# Shaping a minibinder against CtsR

A tyrosine sits on a helix of CtsR, a transcriptional regulator from Staphylococcus, offering both an aromatic ring and a hydroxyl group. The site around it is largely polar, with serines, amides and charged side chains. Here a 68-residue helical minibinder is varied against that site, one mutation at a time, and each variant is compared with the current lead, the best design so far. Every structure and binding outcome below is computed, and none is measured.

Target sequence: MMHNMSDIIEQYIKQLFEEAEADVVEIQRANIAERFDCVPSQLNYVIKTRFTNEHGYEIESKRGGGGYIRITKIETKDHANYIKHLMSLIGTSLSQQQAYYIIDGLLENGLISEREAKMIAAVVDRETLKMDVAARDIIRANILKRLLPVINYY

Starting binder: MTKQELQVVLDILPEQDSEDIYQEGKNDNGQYDFLSDEQQKFLYQMAEYRAKGDTEAAEKLIEETKAQ

Modelled complex:
Amino acid sequence: MMHNMSDIIEQYIKQLFEEAEADVVEIQRANIAERFDCVPSQLNYVIKTRFTNEHGYEIESKRGGGGYIRITKIETKDHANYIKHLMSLIGTSLSQQQAYYIIDGLLENGLISEREAKMIAAVVDRETLKMDVAARDIIRANILKRLLPVINYY
Amino acid sequence: MTKQELQVVLDILPEQDSEDIYQEGKNDNGQYDFLSDEQQKFLYQMAEYRAKGDTEAAEKLIEETKAQ
């Protein structure tokens, strides 16, 4: 279900990976703007929010808005490798936004179901962890660090 | 703003954490540059209300914006 421009651009980029059967895609900002009749900054938004390290991507961009963006997809079909990657991104604290990206990445890469994603999101939500920001971010990091190895066994 | 423009902003709110939207409004890193100034003001105000749990203010702002 594609409901907005960001979803449309995201799916287009993912299709480029599938069509090329490649781990690397290069995108010209101007081409996206022309193709979808959108401003170039909307591509920046999509990249920053939908193609994060937590989702399994690495971003490389040429200086300036007229250049290209190179998106590299790490091997996420190897679930142990992807879990190891996620463990390396989690420090001693984890914001709710970072947790959302991790949960989205787990769902997108087939490691958890939608029901499991909703359950994990509820557990780590700020309304569940009612304490000051620093303490809840530490506990949120600890919760995900304990969950990720368990997910790998299924 | 038009109803279409309002809907674009309303679609962002469930996708991004309200604390992160609020911080972007303070830091101005350009994350929402694809939105007009009016859309950004609405987005940041909604994020503040939702982060505070002020659903009445959030709903009132939506209704006031639709009435324009």

In the starting model, binder Glu15 hydrogen-bonds to target Asn4 and forms a salt bridge with target Arg50, while lying near the like charge of target Asp7. Binder Asp17 and Glu19 meet target Arg126, and binder Phe34 rests against target Ser41 and Tyr45. All mutations are in the binder.

## 1. Threonine 2 to serine

Changing threonine 2 to serine is predicted to be severely damaging. Thr2 lies in a loop without a consistent target contact, yet the variant cannot be placed reliably on CtsR. The contacts do not explain this, and the starting design remains the current lead.

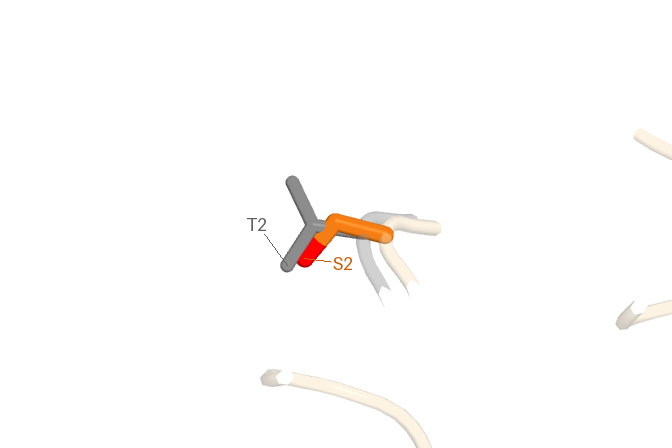
Threonine 2 (gray) to serine (orange), with the variant overlaid on the earlier pose; target residues, otherwise blue, are too distant to be drawn. In every panel, a dashed line is a polar contact in that particular model; the discussion ignores those that don't recur across predictions.

## 2. Aspartate 28 to asparagine

With aspartate 28 changed to asparagine, computed binding goes up. The mutation removes a negative charge from a loop, but neither side chain steadily engages the target, so no direct contact accounts for the gain. Asn28 is carried forward in the current lead.

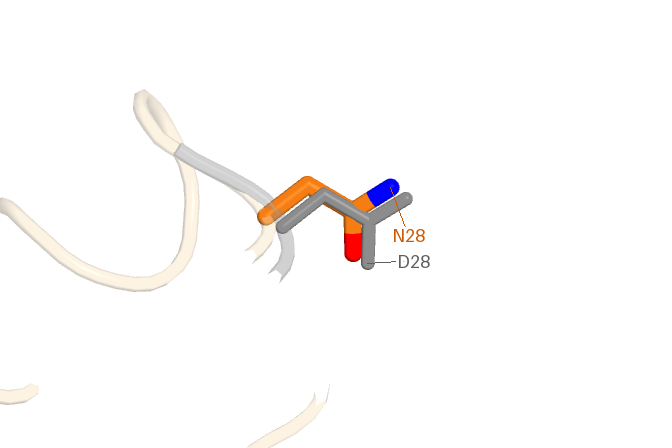
Aspartate 28 to asparagine, with the old binder overlaid on the new pose and no target residue near enough to draw.

## 3. Aspartate 11 to glutamate

Mutating aspartate 11 to glutamate improves the modelled interface greatly. Asp11, in the first helix, simply lies against target Asn4. Glu11 keeps that contact and adds hydrogen bonds to the target's Met5 backbone, Ser6 and Gln42. The charge is unchanged, so the likely benefit is reach: an extra methylene carries the carboxylate to these donors. The current lead now holds Glu11 and Asn28.

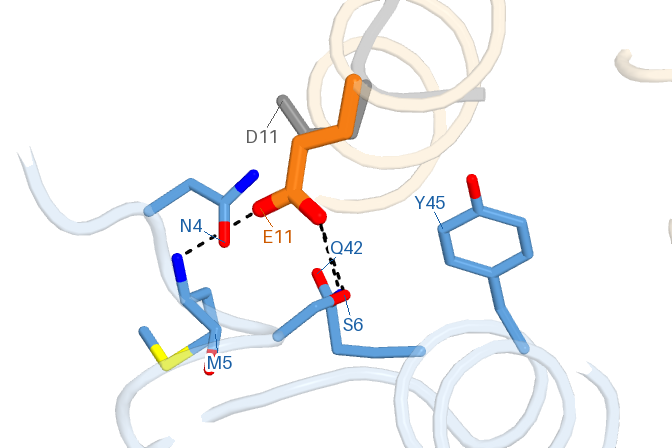
Aspartate 11 to glutamate, with target Asn4, Met5, Ser6, Gln42 and Tyr45.

## 4. Glutamate 15 to methionine

Taking glutamate 15 to methionine sends computed binding sharply down. In the current lead, this first-helix glutamate hydrogen-bonds to target Asn4 and Tyr45 and pairs with target Arg50. Methionine is long and flexible but uncharged and poor at hydrogen bonding, which may be why no dependable binding arrangement emerges.

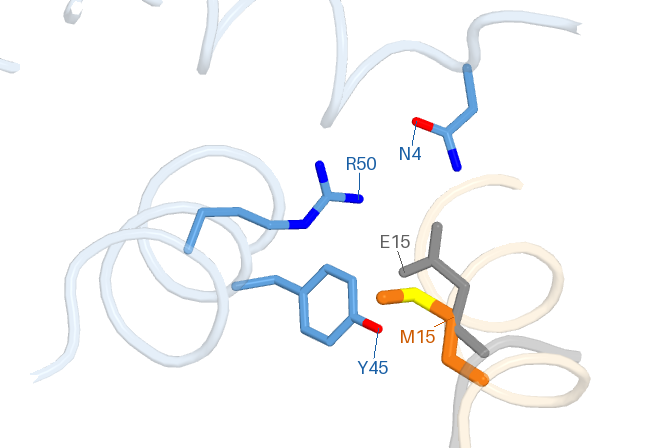
Glutamate 15 to methionine, overlaid on the earlier pose, with target Asn4, Tyr45 and Arg50.

## 5. Glutamate 11 to threonine

The mutation of glutamate 11 to threonine is predicted to be very harmful. Glutamate's hydrogen bonds disappear, and Thr11 only grazes target Ser6 and Tyr45. Binder Glu15 also loses its salt bridge to target Arg50, suggesting that a short side chain here unsettles the next helical turn.

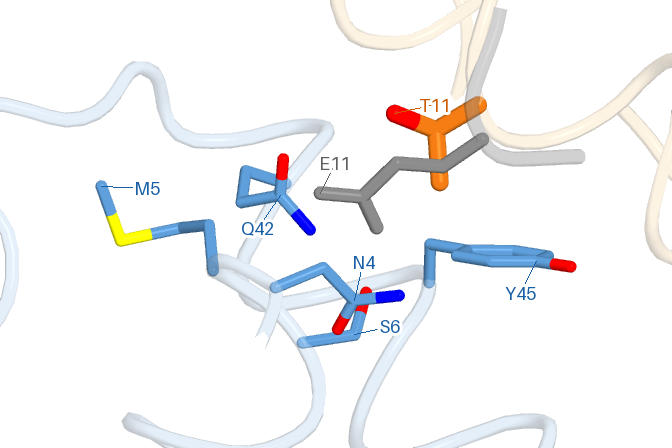
Glutamate 11 to threonine, beside target Asn4, Met5, Ser6, Gln42 and Tyr45.

## 6. Isoleucine 12 to tryptophan

On changing isoleucine 12 to tryptophan, the modelled interface deteriorates badly. Ile12, in the first helix, presses against target Tyr45, whereas the variant has no well-defined placement. The bulky indole may not fit the space that isoleucine fills.

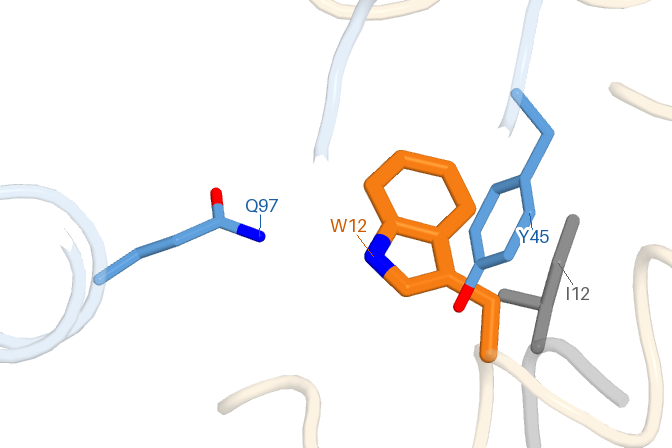
Isoleucine 12 to tryptophan, with target Tyr45 and Gln97.

## 7. Phenylalanine 34 to leucine

Converting phenylalanine 34 to leucine lowers computed binding by a wide margin. From its loop, Phe34 spans target Ser41, Asn44, Tyr45 and Lys48. Leucine retains only Asn44, and binder Val8 loses touch with target Ser41. Hydrophobicity alone seems insufficient without the breadth of the ring.

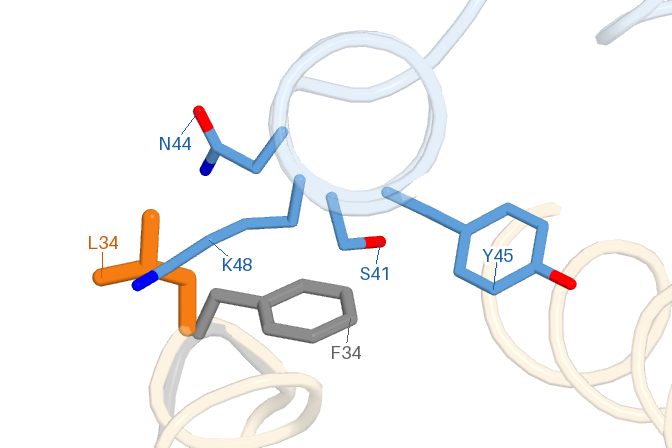
Phenylalanine 34 to leucine, with target Ser41, Asn44, Tyr45 and Lys48.

## 8. Glutamate 5 to glycine

Trimming glutamate 5 to glycine is predicted to be highly damaging. Glu5 leans on target Val39, a reminder that charged side chains also have carbon atoms to pack with. Glycine hardly reaches the valine, and its flexibility may also weaken the binder's first helix.

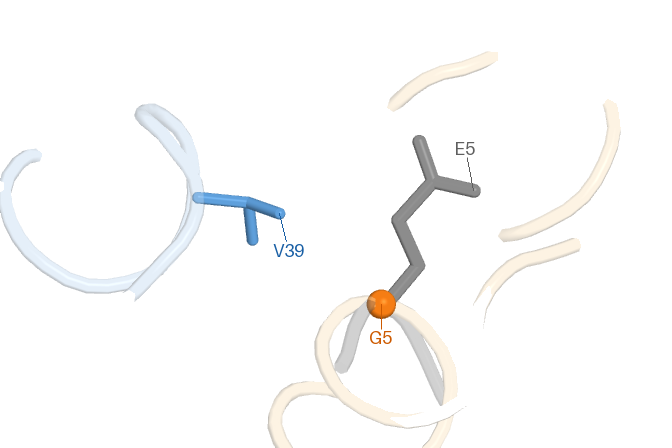
Glutamate 5 to glycine, next to target Val39.

## 9. Glutamate 15 to aspartate

Shortening glutamate 15 to aspartate makes computed binding fall steeply. Asp15 keeps the hydrogen bond to target Tyr45 but loses target Asn4 and Arg50, and binder Glu11 lets go of the target's Met5 backbone. The negative charge apparently needs glutamate's length to reach its partners.

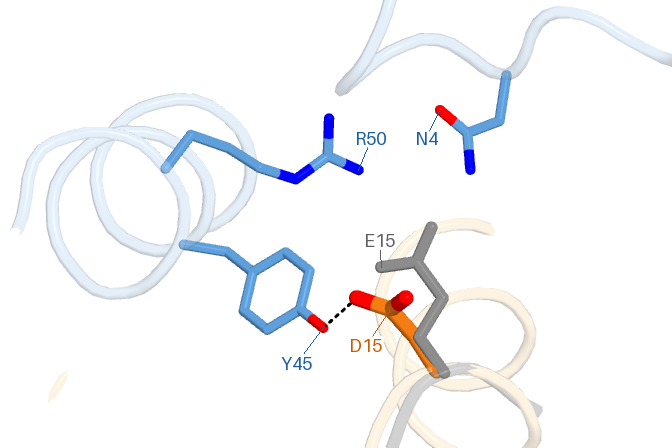
Glutamate 15 to aspartate, with target Asn4, Tyr45 and Arg50.

## 10. Glutamate 15 to arginine

Switching glutamate 15 to arginine is predicted to be strongly harmful. The position loses its hydrogen bonds, and a positive charge now faces target Arg50, probably repelling it. Binder Glu11 picks up a salt bridge to Arg50 and new interactions with target Asn4 and Tyr45, but gives up the Met5 backbone. The rearrangement evidently does not compensate.

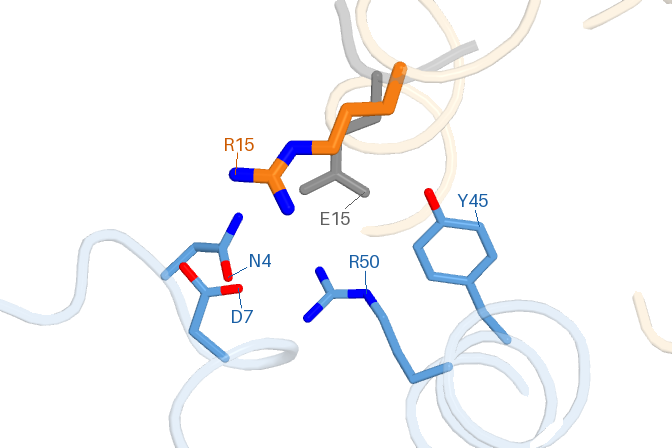
Glutamate 15 to arginine, with target Asn4, Asp7, Tyr45 and Arg50.

## 11. Glutamate 5 to phenylalanine

With glutamate 5 mutated to phenylalanine, the modelled interface deteriorates markedly. A hydrophobic ring might seem a natural partner for target Val39, which Glu5 touches, but the complex becomes uncertain. Together with the glycine result, this hints that the position suits a side chain with reach but little bulk.

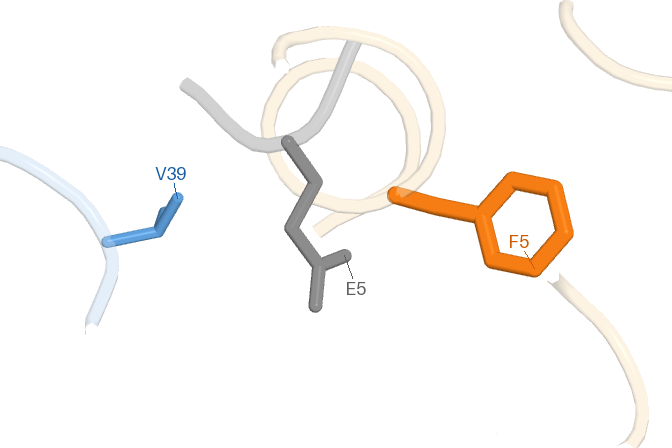
Glutamate 5 to phenylalanine, beside target Val39.

## 12. Glutamate 11 to asparagine

Going from glutamate 11 to asparagine brings computed binding far down. The hydrogen bonds to target Met5, Ser6 and Gln42 give way to a faint touch on Gln42. Asparagine can form such bonds but, like aspartate, is probably too short here.

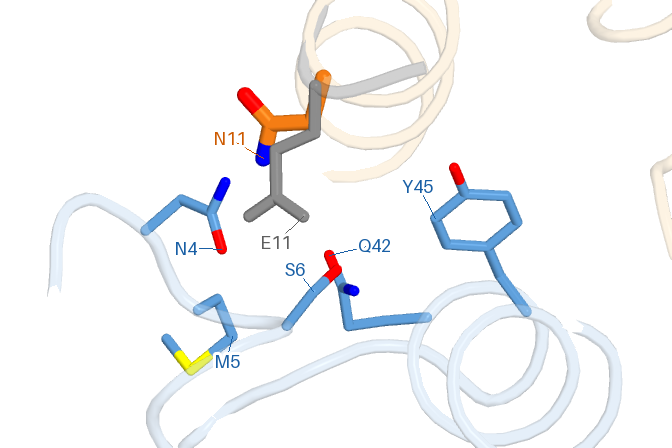
Glutamate 11 to asparagine, with target Asn4, Met5, Ser6, Gln42 and Tyr45.

## 13. Isoleucine 12 to alanine

Reducing isoleucine 12 to alanine is predicted to be very damaging. The binder no longer has a convincing position on the target. A lone methyl group presumably cannot replace the surface that isoleucine presents to target Tyr45.

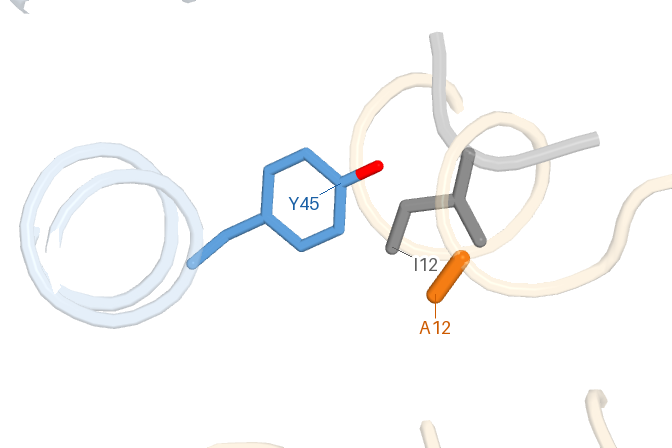
Isoleucine 12 to alanine, next to target Tyr45.

## 14. Glutamine 16 to methionine

After the change of glutamine 16 to methionine, the modelled interface is much poorer. Gln16, in the loop after the first helix, hydrogen-bonds to target Tyr45 and Gln97. Methionine, similar in size but lacking the amide, finds no lasting partner. Binder Asp17 gains packing against target Arg126, but binder Glu15 loses target Asn4 and Arg50, so Gln16 may help position its neighbour.

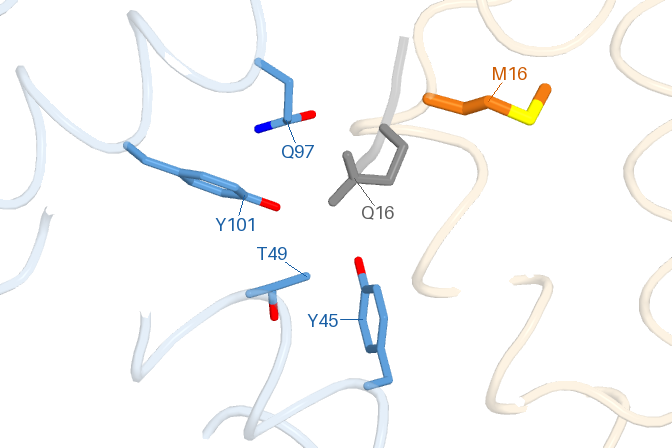
Glutamine 16 to methionine, with target Tyr45, Thr49, Gln97 and Tyr101.

## 15. Glutamate 15 to phenylalanine

Mutating glutamate 15 to phenylalanine causes a large drop in computed binding. No trustworthy docking remains. A plausible reason is that the ring cannot reproduce the carboxylate's polar bonds to target Asn4, Tyr45 and Arg50.

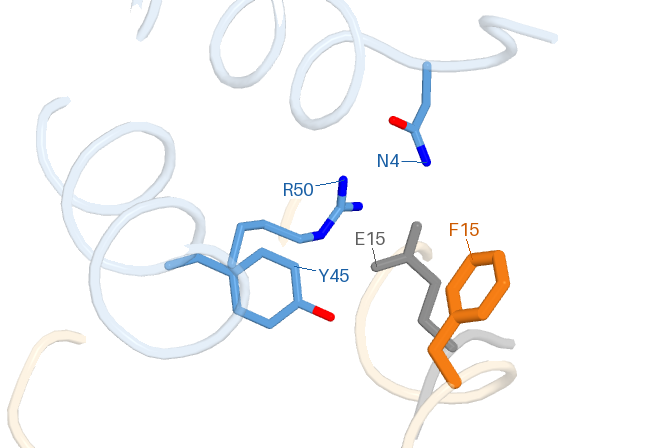
Glutamate 15 to phenylalanine, with target Asn4, Tyr45 and Arg50.

## 16. Isoleucine 12 to leucine

The swap of isoleucine 12 to leucine is predicted to be severely harmful. The binder's placement becomes unreliable, although the two side chains differ only in where they branch. Since larger, smaller and equal-sized replacements all fare poorly, the fit against target Tyr45 seems to depend on shape.

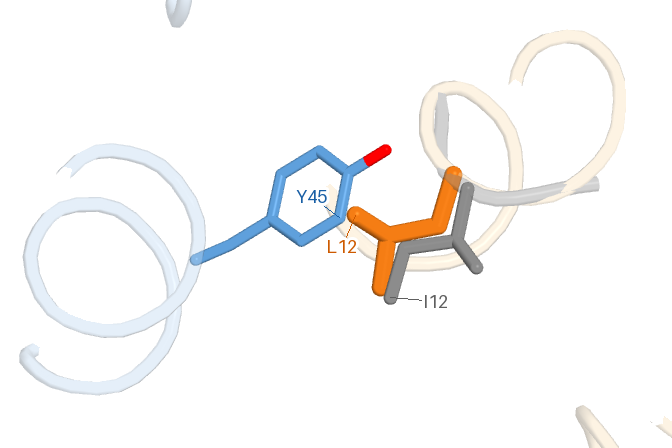
Isoleucine 12 to leucine, overlaid on the earlier pose, with target Tyr45.

## 17. Glutamate 11 to arginine

Changing glutamate 11 to arginine makes the modelled interface deteriorate greatly. Arg11 still lies against target Asn4 but loses the hydrogen bonds to target Met5, Ser6 and Gln42. Arginine has ample length, but it donates hydrogen bonds where the target appears to need an acceptor.

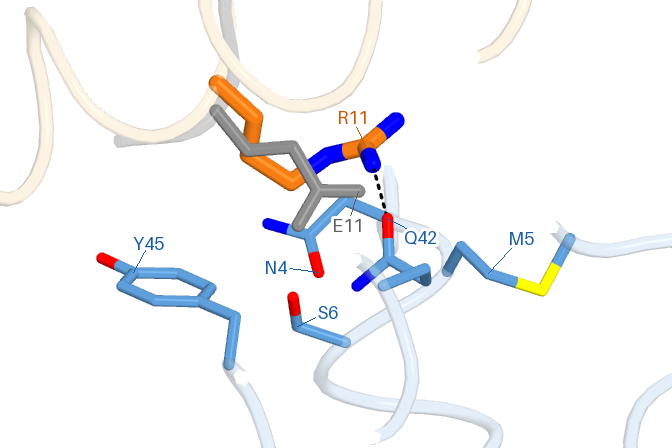
Glutamate 11 to arginine, with target Asn4, Met5, Ser6, Gln42 and Tyr45.

## 18. Glutamine 39 to glycine

Cutting glutamine 39 to glycine drives computed binding far lower. The hydrogen bond from this third-helix residue to target Ser41 vanishes. Binder Glu5, Val8 and Glu11 also lose their contacts with target Val39, Ser41 and the Met5 backbone, respectively. New contacts arise with target Asn4, Gln97 and Arg126, suggesting that the binder shifts once this support is gone.

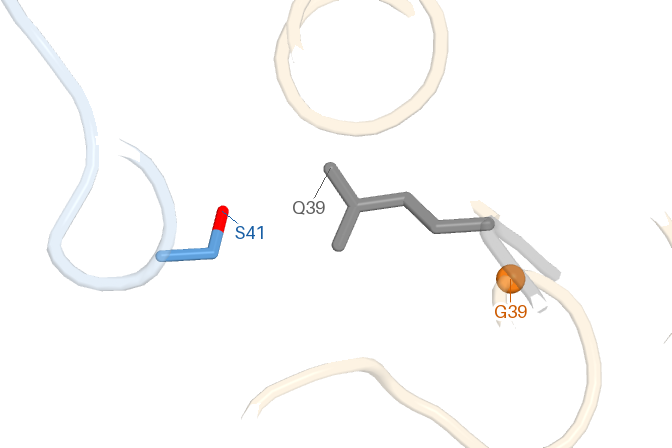
Glutamine 39 to glycine, beside target Ser41.

## 19. Phenylalanine 34 to aspartate

Turning phenylalanine 34 to aspartate is predicted to be highly damaging. Although an acid could in principle pair with target Lys48, the model settles on no clear complex. As with leucine, losing the ring's broad contact along the target helix is the likely cause.

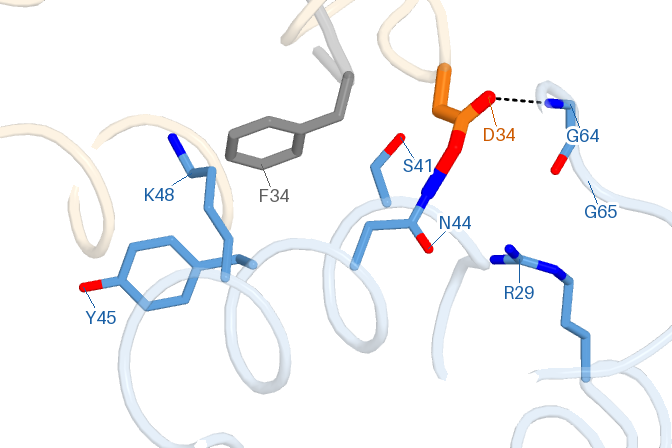
Phenylalanine 34 to aspartate, with target residues including Ser41, Asn44, Tyr45 and Lys48.

## The best design and what the target wants

Variant 3 is the best overall. It combines aspartate 28 to asparagine with aspartate 11 to glutamate, has a confidently modelled interface, and is predicted to bind far better than the start.

Final binder: MTKQELQVVLEILPEQDSEDIYQEGKNNNGQYDFLSDEQQKFLYQMAEYRAKGDTEAAEKLIEETKAQ

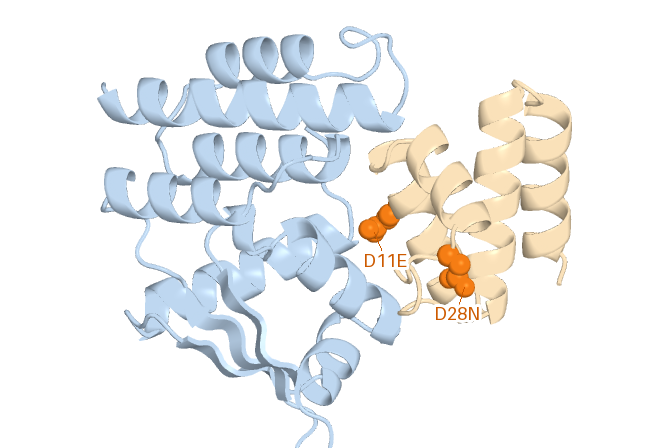
The final complex, with the target pale blue, the binder pale orange and the side chains that differ from the start as orange spheres.

The predictions favor glutamates at binder positions 11 and 15, one helical turn apart. Glu11 reaches the target's Met5 backbone, Ser6 and Gln42, while Glu15 joins target Asn4, Tyr45 and Arg50 despite the nearby Asp7. Both length and a carboxylate appear to matter.

Around target Tyr45, the models prefer isoleucine at binder position 12, a hydrogen-bonding glutamine at 16 and a broad phenylalanine ring at 34. They also favor keeping binder Glu5 against target Val39 and binder Gln39 bonded to target Ser41. Binder Asp17 and Asp20 form salt bridges with target Arg126, though no variant tests their worth. Away from the interface, binder Thr2 and Asn28 are preferred for reasons the contacts leave open.

The predictions argue against shortening either central glutamate or reversing its charge, putting hydrophobic residues at 15 or 16, placing glycine at 5 or 39 or a bulky ring at 5, and reshaping the side chains at 12 and 34, even by a seemingly conservative change to leucine.